The starting design, a 123-residue nanobody, had no reliably predicted position on its target, an anti-sigma factor antagonist from Verrucomicrobiota. All structures and outcomes here were computed rather than measured, and real binding may differ.

Target sequence: MKPTVRTHPNAVVIELEGDADLATVPEFQKIVREQMKAGVKRLIIDFTKVTFVNTPVWAVVVEYYQHASSSGTEFALAGIQGRVDASFKIVRLGDFITHLPTVEAALTATDLTSKR

Starting design: QVQLVESGGGLVQAGGSLRLSCAASGFTDSALLMGWYRQAPGKEREFVAAILVALDYSYYADSVKGRFTISRDNAKNTVYLQMNSLKPEDTAVYYCAVRARSSSGPPRGETYWGQGTQVTVSS

Computed backbone of the complex, before any changes:
Amino acid sequence: MKPTVRTHPNAVVIELEGDADLATVPEFQKIVREQMKAGVKRLIIDFTKVTFVNTPVWAVVVEYYQHASSSGTEFALAGIQGRVDASFKIVRLGDFITHLPTVEAALTATDLTSKR
Amino acid sequence: QVQLVESGGGLVQAGGSLRLSCAASGFTDSALLMGWYRQAPGKEREFVAAILVALDYSYYADSVKGRFTISRDNAKNTVYLQMNSLKPEDTAVYYCAVRARSSSGPPRGETYWGQGTQVTVSS
Repeated sequence: MKPTVRTHPNAVVIELEGDADLATVPEFQKIVREQMKAGVKRLIIDFTKVTFVNTPVWAVVVEYYQHASSSGTEFALAGIQGRVDASFKIVRLGDFITHLPTVEAALTATDLTSKR
Repeated sequence: QVQLVESGGGLVQAGGSLRLSCAASGFTDSALLMGWYRQAPGKEREFVAAILVALDYSYYADSVKGRFTISRDNAKNTVYLQMNSLKPEDTAVYYCAVRARSSSGPPRGETYWGQGTQVTVSS
């Protein structure tokens, strides 16, 4: 499957869909690198339509969260539910990465930084 | 206080092996991630290998797959990088990296870096 990029005035939303697995990784990495190089202030990864995430994709999410933290780009996950929420809890990403119930919540939040 | 102590770097001929170690301490709970990055002269720091601790899942950069093995000692908060079949292009400063929470750091944790250890692979 191929990620969809949606641009907003102060954010970019990267929509994932279906099963997020090793085949997803190259295009996802490319898109994230491009957005960070372009100086995007807020990057939101949308899991609303995702049915399953395997471990390699979570590893990529962690890697780019660390990059965003270093560069001052706000980074959040949105719409995690169902089986995805179960795996999200197992990797303990919720302890370290901002996550919100919906993309709209992530777009409208005043501060997504995890530096407090 | 958070400490990362790296060791095992050095000079080796192409085709040789080295084993890097990083002892980590000072975190308040289990790390999210323990791993290695490297930086060659004139290049950006790049990912080499890491372990997602909760899943005990190891993953690697394409350039090192099949040659490098990351592992850790659960009891000692130590991560290792076994580097086999070394090539001149593996020459770099290797940094241990740990993503974790500490009593003096932010509530969502941060990435801590070691001082780096030099690996030089001669042809």

Residues are numbered sequentially along each chain, not by an antibody scheme. The baseline is the best design so far.

## Round 1: S103P, P107R

Both edits fell in CDR3, where Ser103 and Pro107 had no assignable contacts. We expected the variant to bind more weakly than the baseline. Its placement stayed uncertain, so no contact explained the drop.

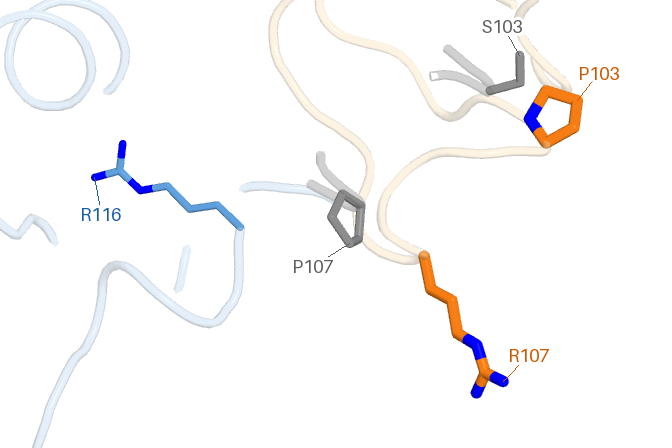
S103P and P107R near target Arg116, with old side chains gray, new ones orange and target residues blue. Each close-up shows one of several predicted models, with close polar atoms joined by dashes; only those that persist from model to model count as bonds in the text.

## Round 2: P107R, T111Q

P107R was paired with a longer polar side chain at CDR3 Thr111, neither position having known partners. As a result, predicted affinity decreased. Again, no dependable interface emerged to show why.

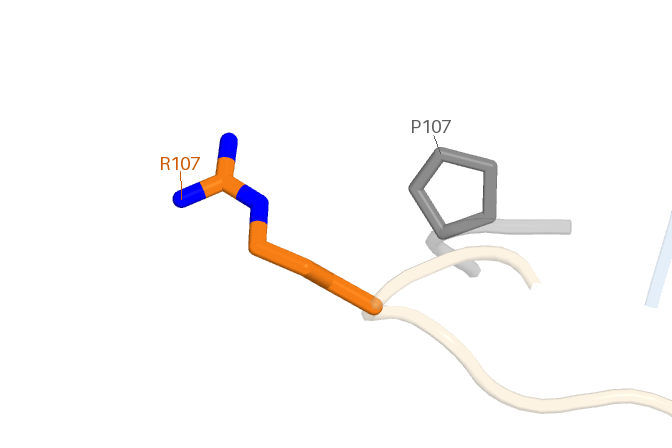
P107R, with the old binder laid onto the new pose and no target residue close enough to draw.

## Round 3: A54M, G109D

CDR2 Ala54 became methionine and CDR3 Gly109 became aspartate; neither had defined contacts. Modelled binding strength seemed lower than for the baseline. The binder remained unplaced, leaving the cause open.

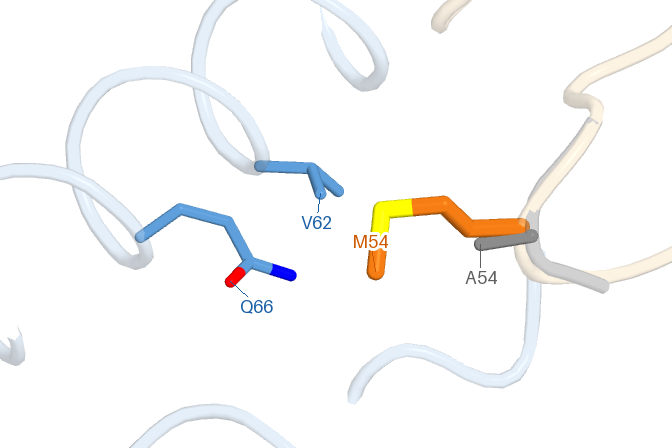
A54M near target Val62 and Gln66, with the old binder laid onto the new pose.

## Round 4: D29F, P106G

CDR1 Asp29 became aromatic and CDR3 Pro106 became flexible glycine, both at positions without established partners. We expected weaker binding than the baseline's. There was still no trustworthy pose to interpret, and the starting design stayed.

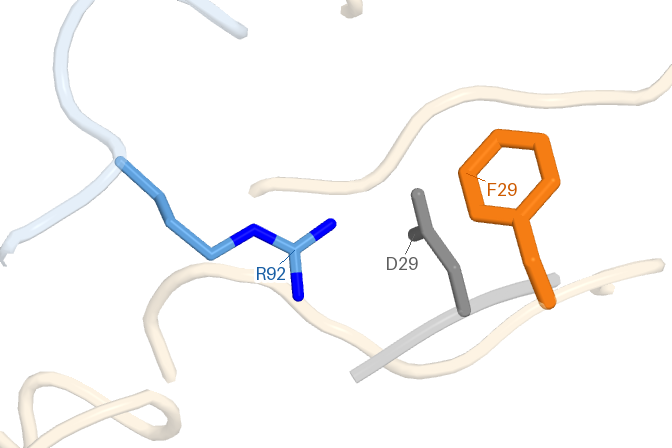
D29F near target Arg92.

## Round 5: L52I, T111Q

CDR2 Leu52 became its β-branched isomer and CDR3 Thr111 became glutamine; neither had assignable contacts. Predicted affinity increased, and the variant became the baseline.

The binder now took a definite position. Its Ile52 rested against target Ala59 and Val62, and its Gln111 hydrogen-bonded to Gln66 on the same target helix. Matching a nonpolar patch with a branched side chain, and an amide with an amide, plausibly helped, though neither edit was tested alone.

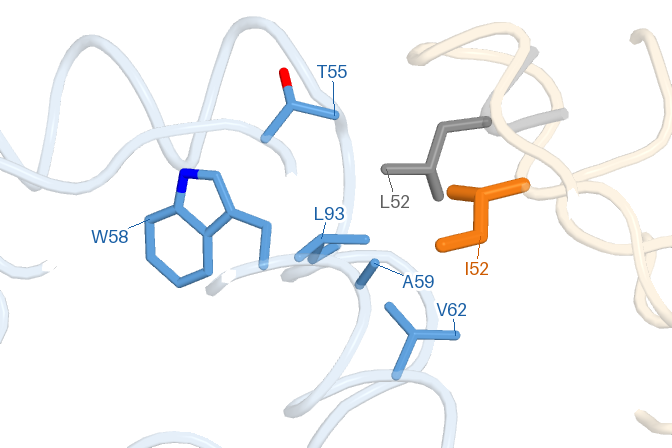
L52I among target Thr55, Trp58, Ala59, Val62 and Leu93.

## Round 6: Y59E, R99K

CDR2 Tyr59 had lain against target Glu63. CDR3 Arg99 had contacted target Tyr65 and Phe96 and hydrogen-bonded to Gln66. With glutamate and lysine in their places, computed binding strength seemed far lower than for the baseline.

The pose became uncertain. Glutamate may have repelled target Glu63, while lysine kept arginine's charge without its flat, hydrogen-bonding guanidinium group.

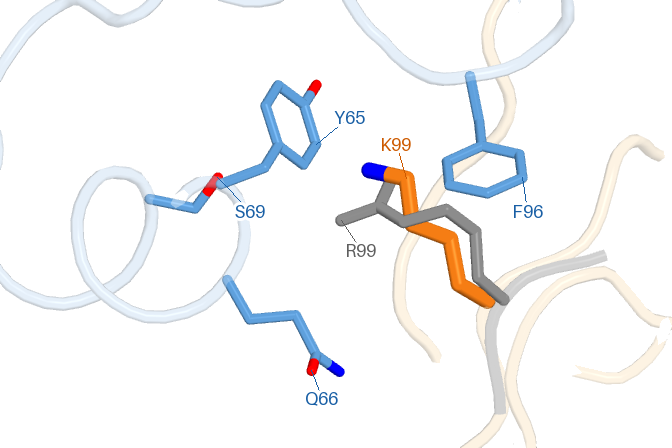
R99K near target Tyr65, Gln66, Ser69 and Phe96.

## Round 7: G105S, Q111D

In CDR3, Gly105 had no consistent partner, while Gln111 had hydrogen-bonded to target Gln66. For the G105S, Q111D variant, we expected much weaker binding than the baseline's. No reliable interface remained. Aspartate is shorter than glutamine and lacks its side-chain donor, which may have cost that bond.

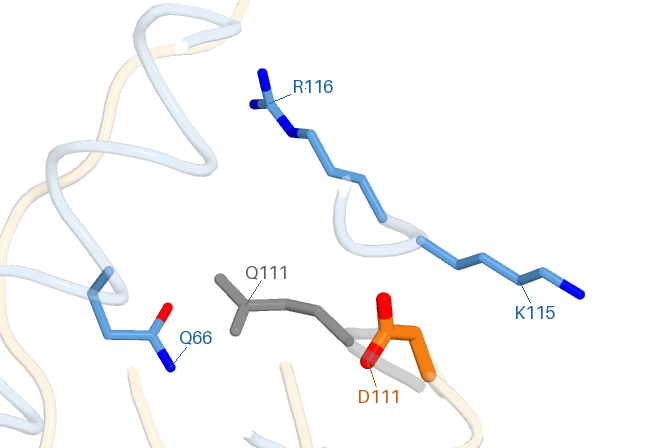
Q111D near target Gln66, Lys115 and Arg116.

## Round 8: L32F, R108L

CDR1 Leu32 had nestled against target Asp95 and Phe96, and CDR3 Arg108 had hydrogen-bonded to target Thr98. As a result of L32F and R108L, predicted affinity decreased sharply. The binder lost its defined position. Phenylalanine may have crowded a leucine-sized space, and leucine could not replace arginine's hydrogen bond.

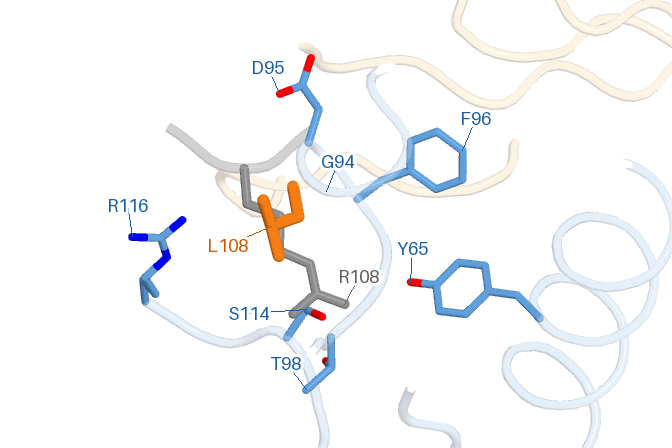
R108L near target Gly94, Asp95, Phe96 and Thr98.

## Round 9: L55W, R99W

Tryptophan replaced CDR2 Leu55, which had touched target Thr55 and Val91, and CDR3 Arg99, which had engaged target Tyr65, Gln66 and Phe96. Modelled binding strength seemed far below the baseline's. The complex was no longer well defined, perhaps because one or both bulky rings did not fit.

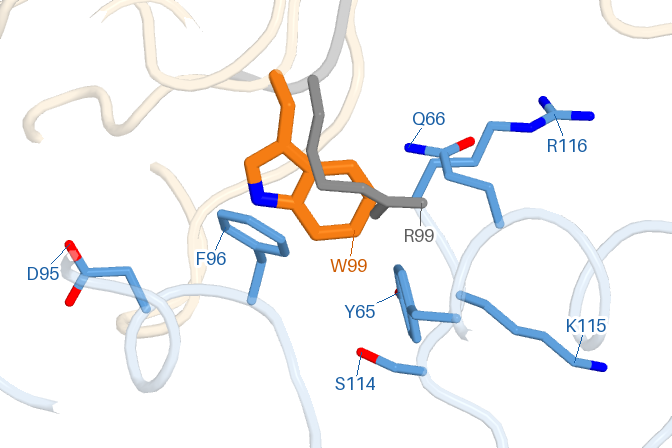
R99W near target Tyr65, Gln66, Asp95 and Phe96.

## Round 10: R99H, R108D

CDR3 Arg99 and Arg108, hydrogen-bonded to target Gln66 and Thr98 respectively, became histidine and aspartate. We expected binding to be far weaker than the baseline's. New contacts could not be assigned. Histidine probably lacked arginine's reach, and aspartate may have been repelled by target Asp95.

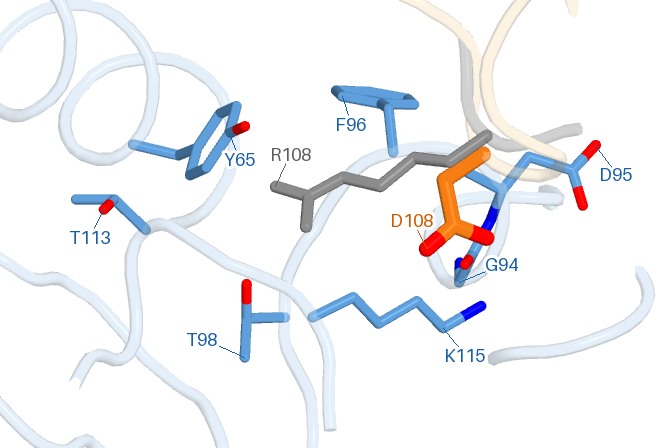
R108D laid onto the earlier design's pose, near target Gly94, Asp95, Phe96 and Thr98.

## Round 11: D29L, I52K

CDR1 Asp29 had made no lasting contact, whereas CDR2 Ile52 had covered target Ala59 and Val62. With D29L and I52K, computed affinity decreased steeply. The placement became unreliable, plausibly because burying lysine's charge against a nonpolar patch is costly.

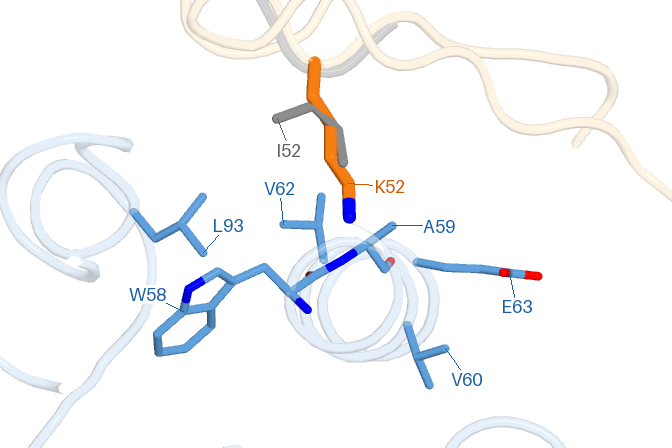
I52K laid onto the earlier design's pose, near target Trp58, Ala59, Val62 and Glu63.

## Round 12: S103P, P107R

This CDR3 pair returned on a baseline where neither Ser103 nor Pro107 steadily touched the target. Predicted binding strength seemed higher than for the baseline, and both edits were carried forward.

Binder Pro103 made a backbone hydrogen bond to target Arg116, and binder Arg107 grazed target Asp95 and Arg116. Framework Tyr37 gained a hydrogen bond to target Gln66, while binder Ala54 lost its packing against target Val91. Relocating a proline may have reshaped CDR3 usefully. Given round 1, the benefit apparently depended on L52I, T111Q or both.

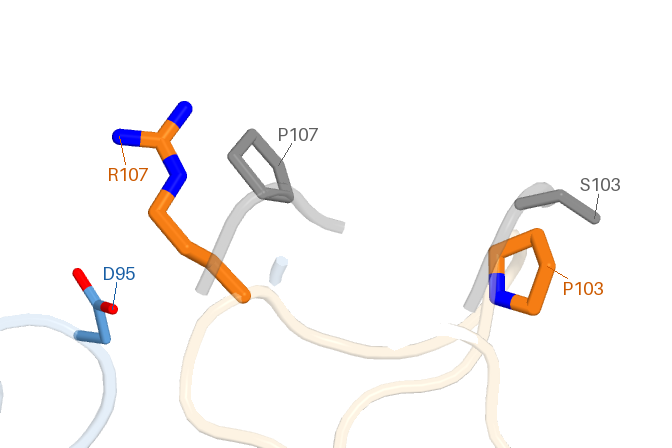
S103P and P107R near target Asp95.

## Round 13: L33A, G105S

CDR1 Leu33 had sat against target Val62 and Gln66, and CDR3 Gly105 had brushed target Arg116. For the L33A, G105S variant, we expected far weaker binding than the baseline's. No clear pose survived. Alanine may have left a gap over the helix, though losing glycine's flexibility could also have mattered.

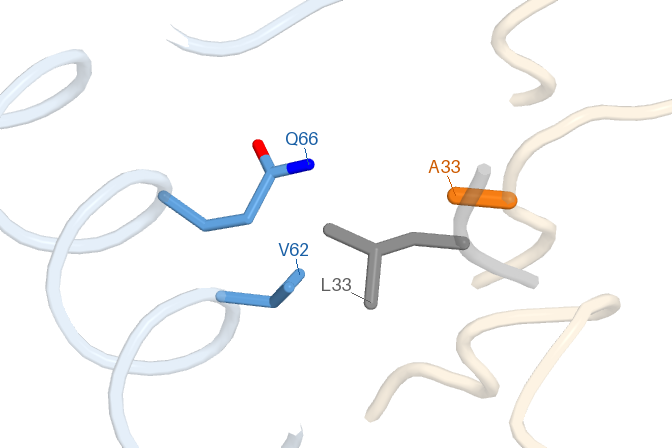
L33A near target Val62 and Gln66.

## Round 14: G105S, Q111D

This pair was repeated with binder Gly105 now skimming target Arg116 and binder Gln111 still bonded to target Gln66. Predicted affinity again decreased greatly, and the interface became undefined. The edited CDR3 seemed no more tolerant of losing the amide, the glycine or both.

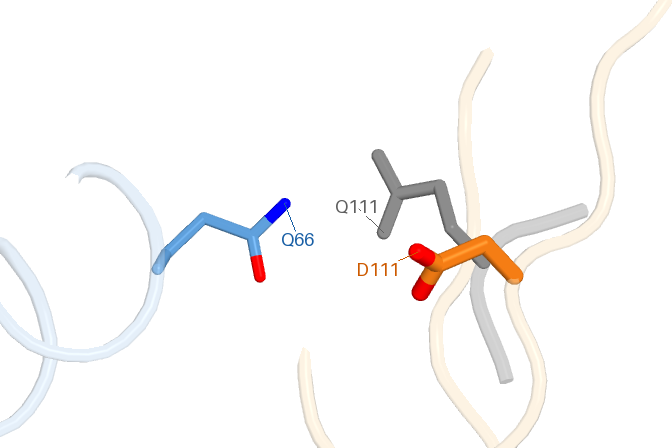
Q111D laid onto the earlier design's pose, beside target Gln66.

## Round 15: A54M, G109D

Binder Ala54 and Gly109 had made only glancing contact with target Val91 and Phe96 respectively. With methionine and aspartate there, modelled binding strength seemed far higher than for the baseline, which this variant replaced.

Binder Met54 lay against target loop residue Arg92. Binder Asp109 hydrogen-bonded to target Tyr65 and pressed against both it and Phe96. Flexible methionine can follow arginine's aliphatic stem, and a carboxylate suits a tyrosine hydroxyl, so either could have contributed. The same pair had lost in round 3, suggesting that it needed an established interface to extend.

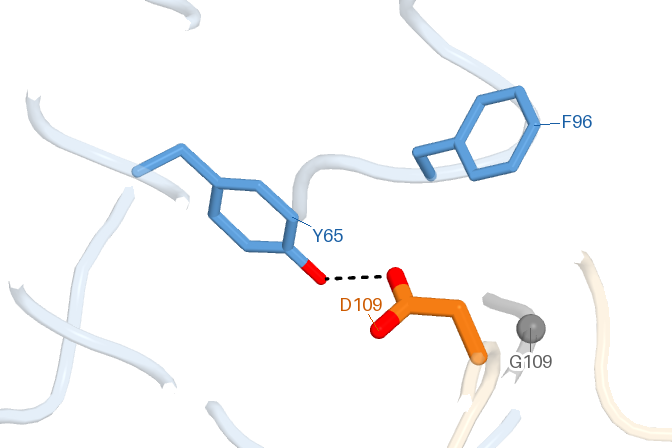
G109D beside target Tyr65 and Phe96.

## Round 16: P106G, Q111Y

In CDR3, Pro106 had lightly touched target Lys115, and Gln111 had kept its bond to target Gln66. For the P106G, Q111Y variant, we expected much weaker binding than the baseline's. The binder could not be placed reliably. Tyrosine may have been too large for glutamine's role, or glycine may have loosened the loop.

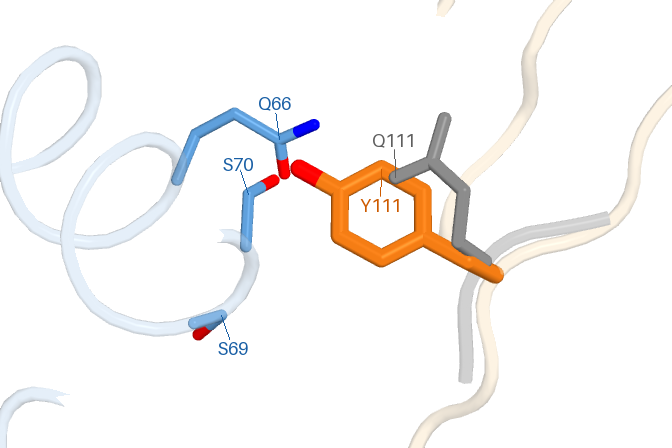
Q111Y laid onto the earlier design's pose, near target Gln66, Ser69 and Ser70.

## Round 17: R99T, D109M

Binder Arg99 and Asp109 had hydrogen-bonded to target Gln66 and Tyr65 respectively. As a result of R99T and D109M, computed affinity decreased sharply. The pose was left in doubt. Threonine was probably too short to stand in for arginine, and methionine lacked aspartate's strong acceptors.

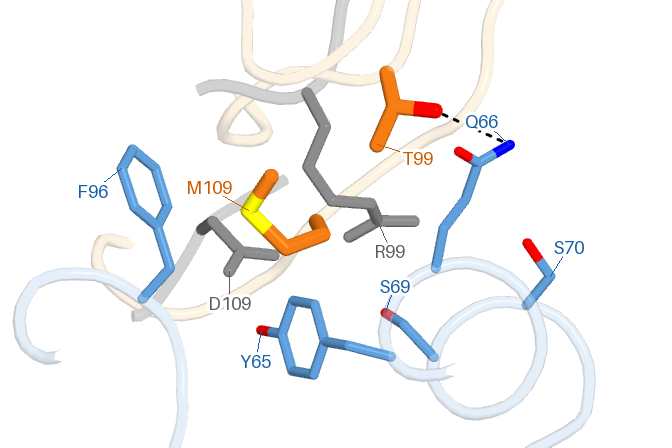
R99T and D109M near target Tyr65, Gln66 and Phe96.

## Round 18: P103F, S104V

Hydrophobic phenylalanine and valine replaced CDR3 Pro103, by now without a steady partner, and Ser104, which had grazed target Lys115. Predicted binding strength seemed far lower than for the baseline, and no dependable pose remained. Such slight contacts did not explain the loss; altered loop shape was one possibility.

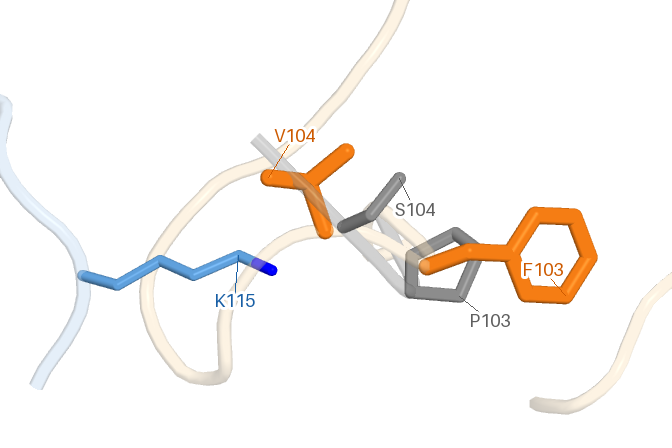
P103F and S104V laid onto the earlier design's pose, near target Lys115.

## The final design

The best design came from round 15 and carried L52I, A54M, S103P, P107R, G109D and T111Q. It had a confidently modelled interface and was predicted to bind far better than the start.

Final sequence: QVQLVESGGGLVQAGGSLRLSCAASGFTDSALLMGWYRQAPGKEREFVAAIIVMLDYSYYADSVKGRFTISRDNAKNTVYLQMNSLKPEDTAVYYCAVRARSPSGPRRDEQYWGQGTQVTVSS

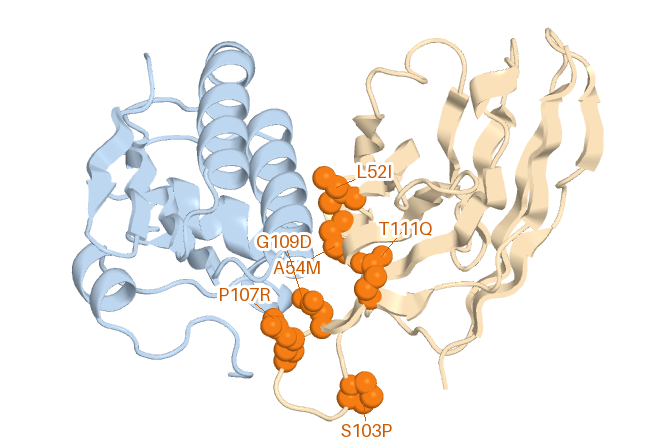
The whole final complex, with the target pale blue, the binder pale orange and side chains that differ from the start as orange spheres.

## What this target wants

The predictions favored nonpolar cover along the target helix from Thr55 to Gln66. Binder Leu32, Leu33 and Ile52 surrounded target Val62, while binder Leu55 reached target Thr55, Trp58, Ala59 and Val91. Binder Tyr57 and Tyr59 added aromatic packing along that helix, and binder Met54 extended the surface to target Arg92.

They also favored well-placed polar partners: binder Tyr37, Arg99 and Gln111 for target Gln66, and binder Asp109 for target Tyr65. Binder Arg101 and Arg108 supplied long donors to the backbone of target Asp95 and Gly94 respectively.

Because edits came in pairs, individual penalties remained inferences. The predictions argued against charge at binder position 52, acids at 59 or 108, larger rings at 32 or 55, trimming Leu33, and replacing Arg99, Asp109 or Gln111. They also favored preserving the final CDR3 tip despite its sparse contacts, and revisiting rejected edits once a pose had formed.